User: The target is tRNA 2-thiouridine synthesizing protein B from Glaciecola.

Target sequence: MLIVFLGSEYQSIPSILPKVEIDKPHAVIIAQHGVYQLNNILQELDDRHDIVIHALKRDLQAAGLLANFAEHDRVNIIDFEEFVRLSTQHSPCITLQ

Starting antibody Fv, numbered sequentially along each chain: VH: QVQLKQSDAELVKPGASVKISCKASGYTSTNPYIHWVKQKPEQGLDWIGYINLKKGKTKYNEKFKDKVTLTADKSSSTASMHLNSLTSEDSAVYFCKRDGVKYDYWGQGTTLTVSS VL: DILMTQSHKFMSTSVGDRVSITCKASQDVEFWLAWYQQKPGRSPKVLIYSTTLRSTGVPDRFTGSGSGTDFTLTISNVQSEDLTDYFCQQQYDYPHTFGVGTKLELK

Predicted complex (target, then binder):
């Protein structure tokens, strides 16, 4: 499952995702205002290594946060082309505001 | 830098047990999962299972569940794999690895030889 | 268990060529596929994860493509150091199974 997190309002990711241990991987793309919540998301998902975390480079740059996450070993910094590929290769894809 | 250092090569007799260790050093990552992989030249790579170093949770490939026991020591950041009732089919190189989404980290491998 | 099939155990190529290594899953693994390179006597090294994403430090001559059941690793402008073994692994469902590998050799 792919989750696109736009972060127009703060939401706890664990409250949206099942808390049960998952045998299947999931992906989250952090974009738009969601980049301001990335540290909180990483804390809340500390034990959820079944969840792969991507963040859109253009939105990190626009927020002045790119350097903060450039070397983080859990955050994949992706460009828009990679975002489009991920979004078209997953089903279902769910967008969270 | 993150490094995974495995214990030295082992030569053991059939029917014995062995412990292969994997120590993480330089580790600041949030990912506590250590995976184990078996490699035989003619049979490729087999995923054995994982252990969560923080919580002690394990998952096993059904193929190995009666052969392998995974343990962890959080204080020393060491994962261990115990193999029992050894046979020649257990002769292989065993790797520990830690998943990184941007990086992966593999131990150097531990060669196990089971010989009479 | 999900069977991962690499149809060619050996492939011959020349330095400077373009080569494509294929991997087929016995069921849909979405995009949860990794490619590894392994040199003799060494541990595997991840090249590609999530089908298309290059690991840090991997040259852009390595590209991944595909989805679902059919996956390809493409090496453009093959270098001499690329003449080694390549494995796919699905990470969709446990056990995370590997292909048997493809050895890339000098023609």
């Amino acid at each position: 499952m792919l989750i696109v997190f736009l972060g127009s309002e703060y939401q706890s990711i664990p409250s949206i995702l099942p808390k049960v241990e998952i045998d299947k991987p999931h992906a989250v793309i952090i974009a738009q205002h969601g980049v301001y919540q990335l540290n909180n998301i990483l804390q809340e998902l500390d034990d959820r290594h079944d969840i792969v975390i991507h963040a859109l480079k253009r939105d990190l740059q626009a927020a002045g946060l790119l350097a903060n996450f450039a070397e983080h070993d859990r955050v994949n910094i992706i460009d828009f082309e990679e975002f489009v590929r991920l979004s078209t290769q997953h089903s279902p894809c769910i967008t969270l505001q | 830098q993150v490094q995974l250092k495995q214990s030295d090569a082992e030569l053991v007799k059939p029917g014995a047990s062995v412990k292969i260790s994997c120590k993480a050093s330089g580790y600041t990552s949030t990912n506590p999962y250590i995976h184990w992989v078996k490699q035989k030249p003619e049979q490729g790579l087999d995923w054995i299972g994982y252990i969560n170093l923080k919580k002690g949770k394990t998952k096993y490939n059904e193929k190995f569940k009666d052969k392998v026991t995974l343990t962890a020591d959080k204080s020393s950041s060491t994962a261990s794999m115990h193999l029992n009732s050894l046979t020649s089919e257990d002769s292989a190189v065993y790797f520990c690895k830690r998943d990184g989404v941007k990086y992966d980290y593999w131990g150097q491998g531990t060669t196990l030889t089971v010989s009479s | 268990d999900i069977l991962m099939t690499q149809s060619h155990k050996f492939m011959s190529t020349s330095v400077g060529d373009r080569v494509s290594i294929t991997c087929k899953a016995s069921q849909d693994v979405e995009f949860w596929l990794a490619w590894y390179q392994q040199k003799p006597g060494r541990s595997p090294k991840v090249l590609i994860y999530s089908t298309t994403l290059r690991s840090t430090g991997v040259p852009d001559r390595f590209t991944g493509s595909g989805s679902g059941t059919d996956f390809t690793l493409t090496i453009s402008n093959v270098q001499s150091e690329d003449l080694t073994d390549y494995f796919c692994q699905q990470q969709y469902d446990y056990p995370h199974t590997f292909g048997v590998g493809t050895k890339l050799e000098l023609k």

Expert: All structures and outcomes here are computed predictions, and none has been confirmed by experiment.

User: What does V to G at VH position 101, in CDR-H3, do?

Expert: It scores level with the starting design, so V101 stays. The valine rests against the target's N76, while glycine makes no lasting contact, and VL W32 loses the target's H90. Those contacts appear dispensable here.

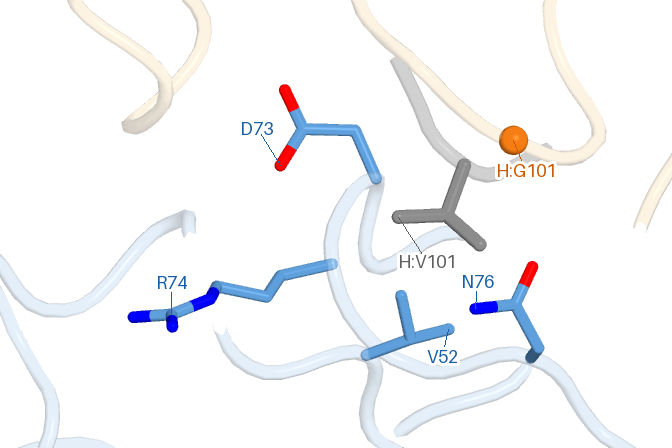
VH V to G at position 101 near target V52, D73, R74 and N76, with the old side chain gray, the new one orange and target residues blue. In every panel, a dashed line is a polar contact in that particular model; the discussion ignores those that don't recur across predictions.

User: And Y to Q at VL position 92, in CDR-L3?

Expert: This mutant scores far below the start and is dropped. The tyrosine lies against the target's K24, and with glutamine the complex cannot be placed reliably. This spot may need a more hydrophobic side chain.

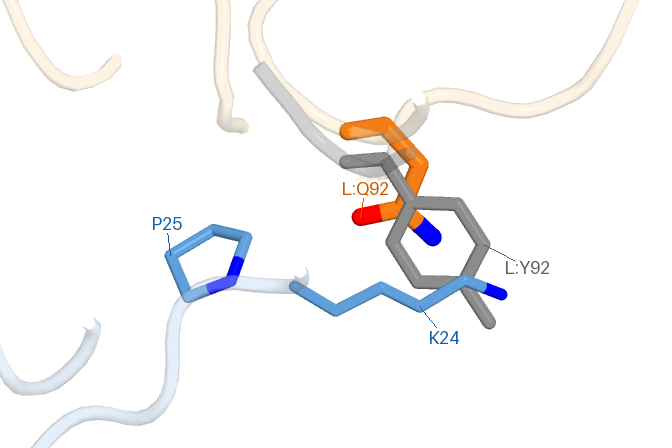
VL Y to Q at position 92, with target K24 and P25.

User: What about K to T at VH position 57, in CDR-H2?

Expert: The score hardly moves, and K57 stays. Lysine forms a salt bridge with the target's E21, which the short, neutral threonine only grazes. That charge pair seems to contribute little.

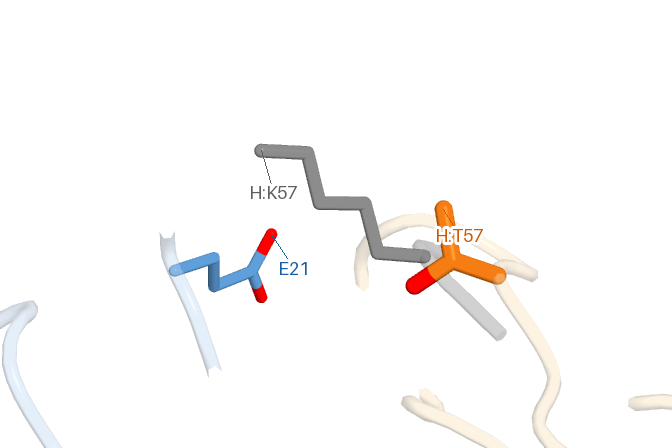
VH K to T at position 57, with target E21.

User: How does Y to L at VL position 92 fare?

Expert: It scores on a par with the start and is not adopted. Leucine leans on the target's P25 instead of K24, and VH Y103 loses its hydrogen bond to target E71. Since leucine is tolerated and glutamine is not, nonpolar bulk probably matters more than the ring itself.

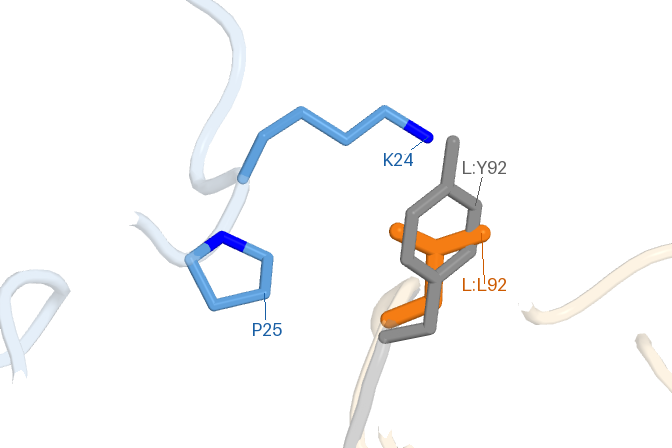
VL Y to L at position 92, with target K24 and P25.

User: Suppose we combine S to R at VH position 29, in CDR-H1, with F to Y at VL position 31 and W to Q at VL position 32, in CDR-L1?

Expert: The combination scores far below the start and is discarded. Originally, VH S29 hydrogen-bonds to target D73, VL F31 covers target L86, Q89 and H90, and VL W32 spreads across target P25, H26, A27, V52 and H90. The mutant has no dependable binding geometry. Losing the broad tryptophan ring is a plausible cause, though no mutation is isolated.

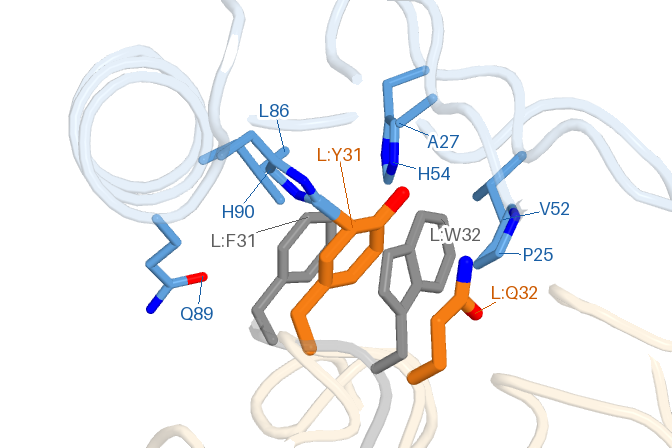
VL F to Y at position 31 and W to Q at position 32, with target P25, A27, V52, H54, L86, Q89 and H90.

User: What about N to F at position 31, Y to T at position 50 and K to H at position 59, all in VH?

Expert: That scores far below the start too, so none is kept. In CDR-H1, N31 sits against the target's H49. In CDR-H2, Y50 brushes target E21 and K59 pairs with target D23. The mutant's placement is too uncertain to show which change does the damage.

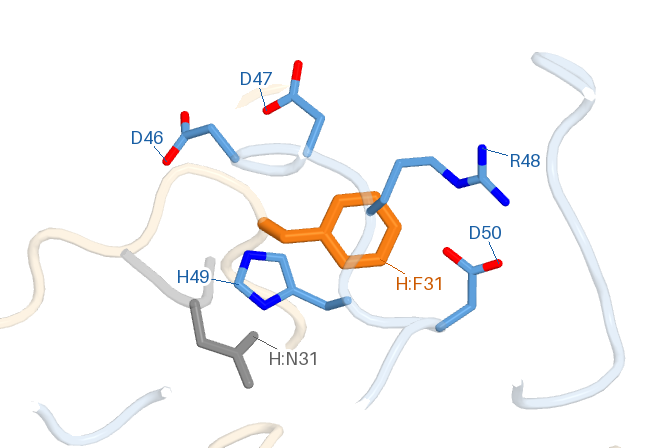
VH N to F at position 31, laid onto the earlier design's pose, with target D46, D47, R48, H49 and D50.

User: And Y to Q at VH position 50, R to N at VH position 98 and Y to E at VL position 92?

Expert: The set is rejected, scoring far below the start. No reliable complex emerges. Asparagine cannot reproduce the salt bridge from R98, in CDR-H3, to target D73, and glutamate puts a charge where VL Y92 offers a ring to target K24. Either could hurt, as could changing VH Y50.

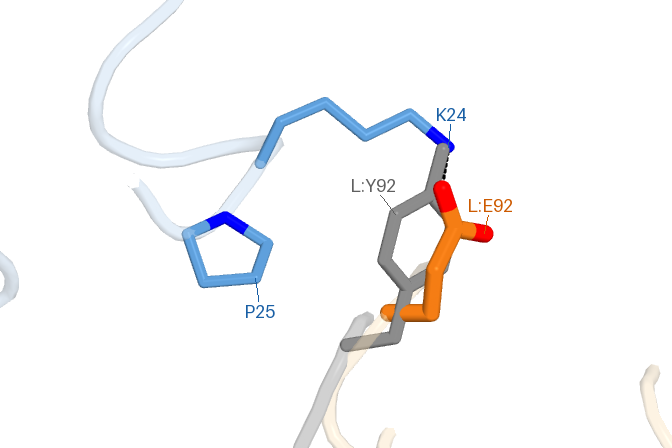
VL Y to E at position 92, with target K24 and P25.

User: What happens with Y to F at VH position 103, F to Y at VL position 31 and W to L at VL position 32?

Expert: It scores far below the start and is set aside. Its docking is uncertain. Phenylalanine lacks the hydroxyl that links Y103, in CDR-H3, to target E71, and leucine offers less surface than tryptophan. Both mutants replacing VL W32 also carry VL Y31, so the tryptophan cannot be singled out.

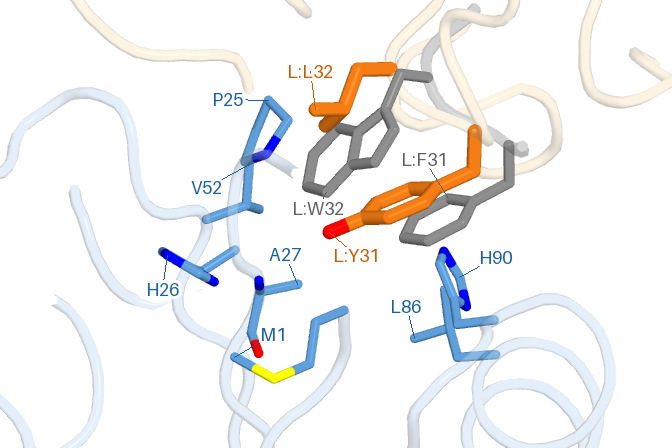
VL F to Y at position 31 and W to L at position 32, with target M1, P25, H26, A27, V52, L86 and H90.

User: How about Y to E at VL position 49, in the framework?

Expert: The mutant scores below the start, so Y49 remains. Tyrosine both hydrogen-bonds to and rests against the target's N76, whereas glutamate holds on to nothing. VL L53 picks up N76, but apparently does not make up for the tyrosine.

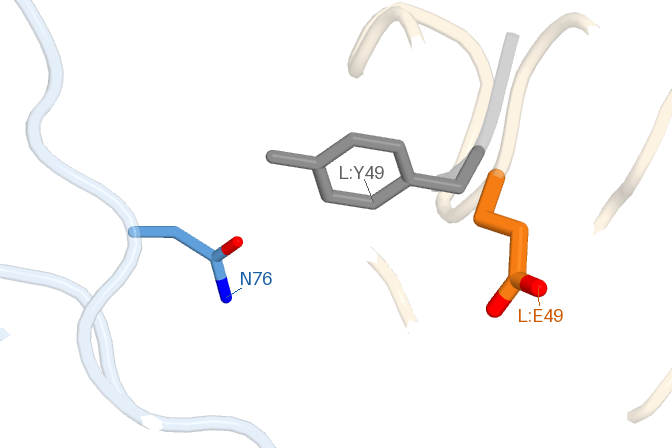
VL Y to E at position 49, with target N76.

User: What does S to Y at VH position 29 do?

Expert: It scores above the start and becomes the best design so far. Serine's hydrogen bond to target D73 gives way to a ring lying against target H72. Elsewhere, hydrogen bonds form from VH Y33 to the target's D47 backbone, VH Y50 to target H49 and VL T52 to target Q89, while VL Y49 and VH V101 leave target N76. The gain may come from this wider resettling as much as from the ring.

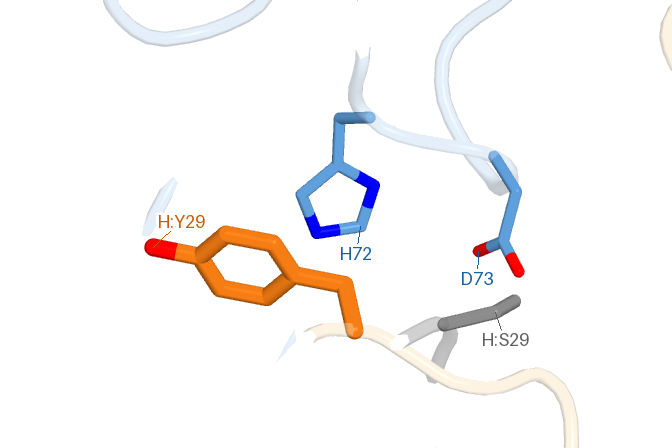
VH S to Y at position 29, with target H72 and D73 and the old binder laid onto the new pose.

User: With that in place, what about D to F at VH position 99, in CDR-H3?

Expert: This scores below the best design so far, and D99 is retained. Aspartate only skims the target's H49, while phenylalanine presses against it. However, VH Y50 loses H49 and VL T52 loses its bond to target Q89, so the new ring may displace more useful contacts.

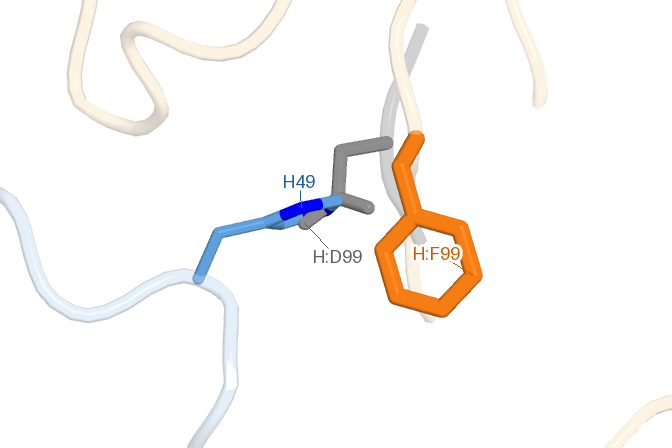
VH D to F at position 99, with target H49.

User: And Y to H at VH position 50?

Expert: Histidine scores below the best design so far and is not kept. Tyrosine lies against the target's H49 and hydrogen-bonds to it, but the shorter histidine makes no stable contact, perhaps for lack of reach. VH Y29 also slips off target H72.

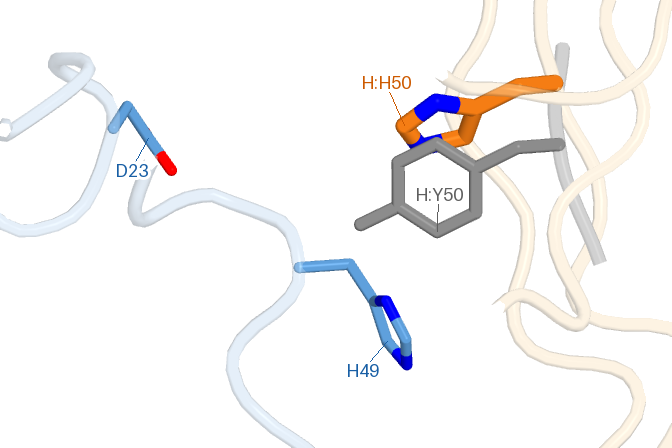
VH Y to H at position 50, with target D23 and H49.

User: What about N to D at VH position 31, F to I at VL position 31 and Y to H at VL position 92?

Expert: Together they score below the best design so far, and all are dropped. VH D31 moves from the fringe of target D73 and R74 onto H49, VL I31 adds target H90 to Q89, and VL H92 stays as peripheral as the tyrosine now is. Hydrogen bonds from VH Y50 and VL T52 disappear while others form, so the contacts give no clear explanation.

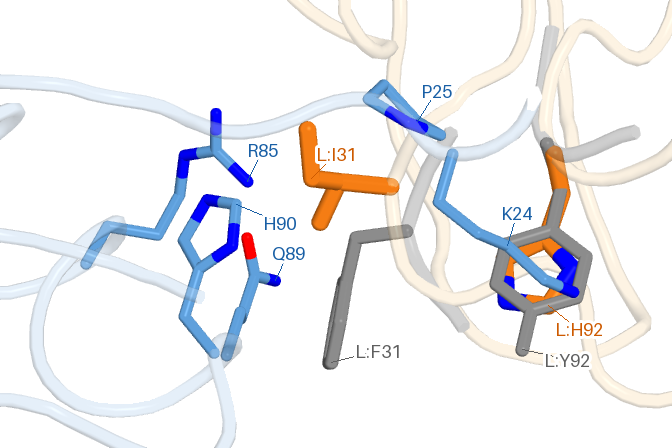
VL F to I at position 31 and Y to H at position 92, with target K24, P25, R85, Q89 and H90.

User: How does F to D at VL position 31 fare?

Expert: Aspartate scores above the best design so far and is carried forward. Phenylalanine only rests on the target's Q89. Aspartate keeps that contact and adds a salt bridge to target R85 and a hydrogen bond to H90, suggesting that a negative charge suits this polar helix end. VL Y49 regains its bond to target N76, although VH Y29 loses target H72 and VH Y50 loses its bond to target H49.

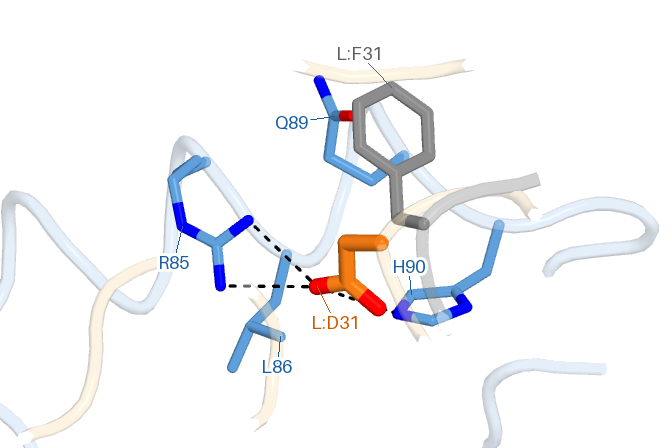
VL F to D at position 31, with target R85, L86, Q89 and H90.

User: What does V to G at VH position 101 do in this background?

Expert: It scores about even with the best design so far, so valine stays. Neither residue holds a contact with the target, which fits the position's earlier tolerance of glycine.

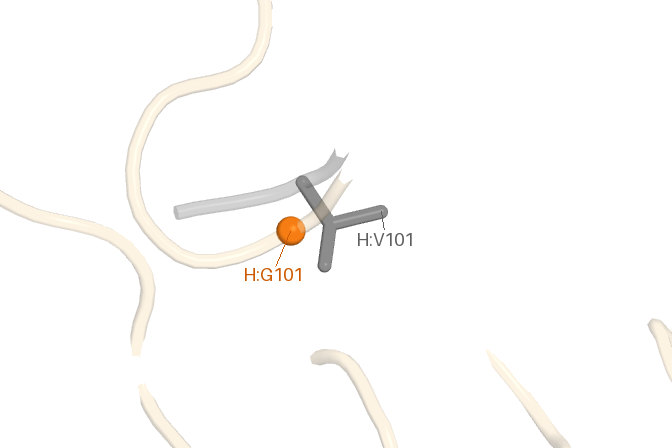
VH V to G at position 101, with no target residue close enough to draw.

User: And T to H at VH position 30, E to D at VL position 30 and D to Y at VL position 93?

Expert: This mutant scores far below the best design so far and is discarded. Beforehand, VH T30 grazes target D73, VL E30 hydrogen-bonds to target H90, and VL D93 pairs with target K24. Afterward, the prediction settles on no trustworthy arrangement. Removing the charge facing K24 is one possible cause, but the mutations cannot be separated.

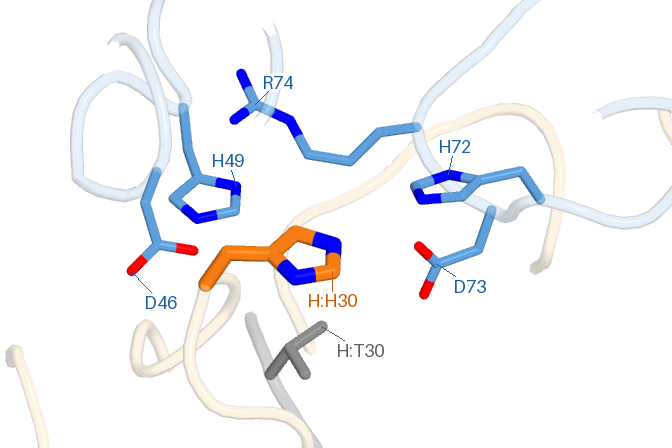
VH T to H at position 30, laid onto the earlier design's pose, with target D46, H49, H72, D73 and R74.

User: What about P to Y at position 32, L to V at position 53 and Y to R at position 103, all in VH?

Expert: The trio scores above the best design so far and takes its place. In CDR-H1, Y32 lies against and hydrogen-bonds to the target's H49, which proline does not engage. R103 trades tyrosine's bond to the target's E71 backbone for a salt bridge with D73, a sensible match for this acidic loop. Position 53, in CDR-H2, stays clear of the target. VH N31 also gains bonds to target D46, so the credit cannot be assigned.

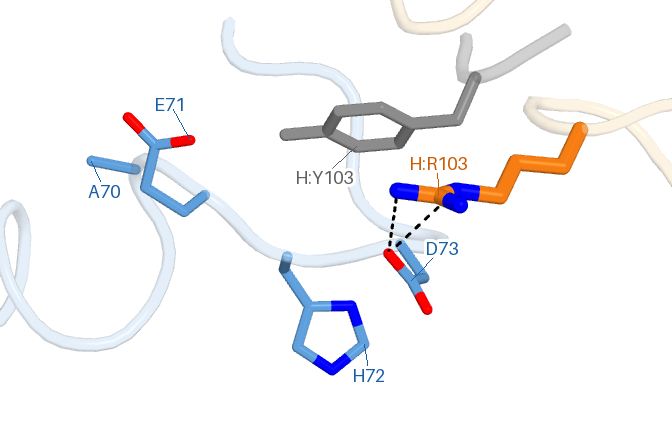
VH Y to R at position 103, with target A70, E71, H72 and D73.

User: And G to L at VH position 100, V to P at VH position 101 and D to E at VL position 93?

Expert: These score above the best design so far and are adopted together. Glycine hardly reaches the target's H49, whereas VH L100 nestles against target H49, D73 and R74, plausibly filling empty space. VH P101 gives up valine's contact with target V52, and VL E93 preserves the salt bridge to target K24. VH Y32 now bonds to target D73, while VH N31 leaves target D46 and D47. No single mutation is shown to be responsible.

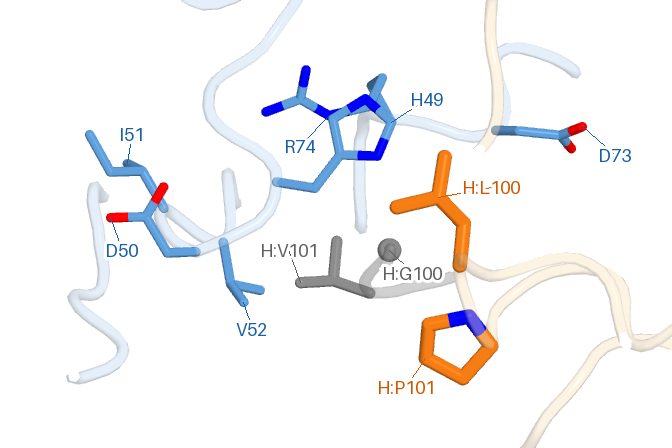
VH G to L at position 100 and V to P at position 101, with target H49, D50, I51, V52, D73 and R74.

User: Which design is best overall?

Expert: That last mutant, which scores far above the start and has a confidently predicted interface. It carries VH Y29, Y32, V53, L100, P101 and R103, plus VL D31 and E93.

Final sequence: VH: QVQLKQSDAELVKPGASVKISCKASGYTYTNYYIHWVKQKPEQGLDWIGYINVKKGKTKYNEKFKDKVTLTADKSSSTASMHLNSLTSEDSAVYFCKRDLPKRDYWGQGTTLTVSS VL: DILMTQSHKFMSTSVGDRVSITCKASQDVEDWLAWYQQKPGRSPKVLIYSTTLRSTGVPDRFTGSGSGTDFTLTISNVQSEDLTDYFCQQQYEYPHTFGVGTKLELK

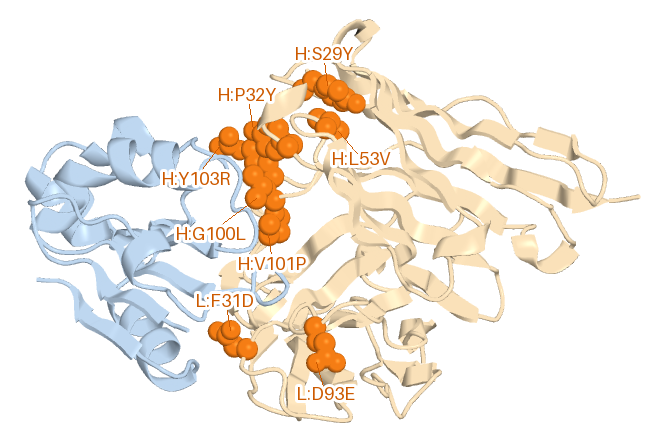
The final complex, with the target pale blue, the binder pale orange and side chains that differ from the start as orange spheres.

User: What does this target want from a binder?

Expert: The predictions favor charges matched to its surface. VH R98 and R103 meet the target's acidic E71 and D73 loop, with VH K102 bonding to nearby backbone. VH K54, K55 and K59 meet target D46, D47 and D23. Acidic side chains suit VL position 31, facing target R85 and H90, and VL position 93, facing target K24.

They also favor bulk among those charges: VL W32 over target P25, H26, A27, V52 and H90, VL Y49 against target N76, and VH Y32, Y33 and L100 around target H49 and D73. Several of these rest on modelled contacts or grouped mutations alone. VH positions 57 and 101 appear more forgiving.

The mutations to avoid, by these predictions, are glutamine at VL 92, glutamate at VL 49, histidine at VH 50 and phenylalanine at VH 99. Replacing VL W32, VH R98 or the acid at VL 93 also looks risky, though each is tested only alongside other changes.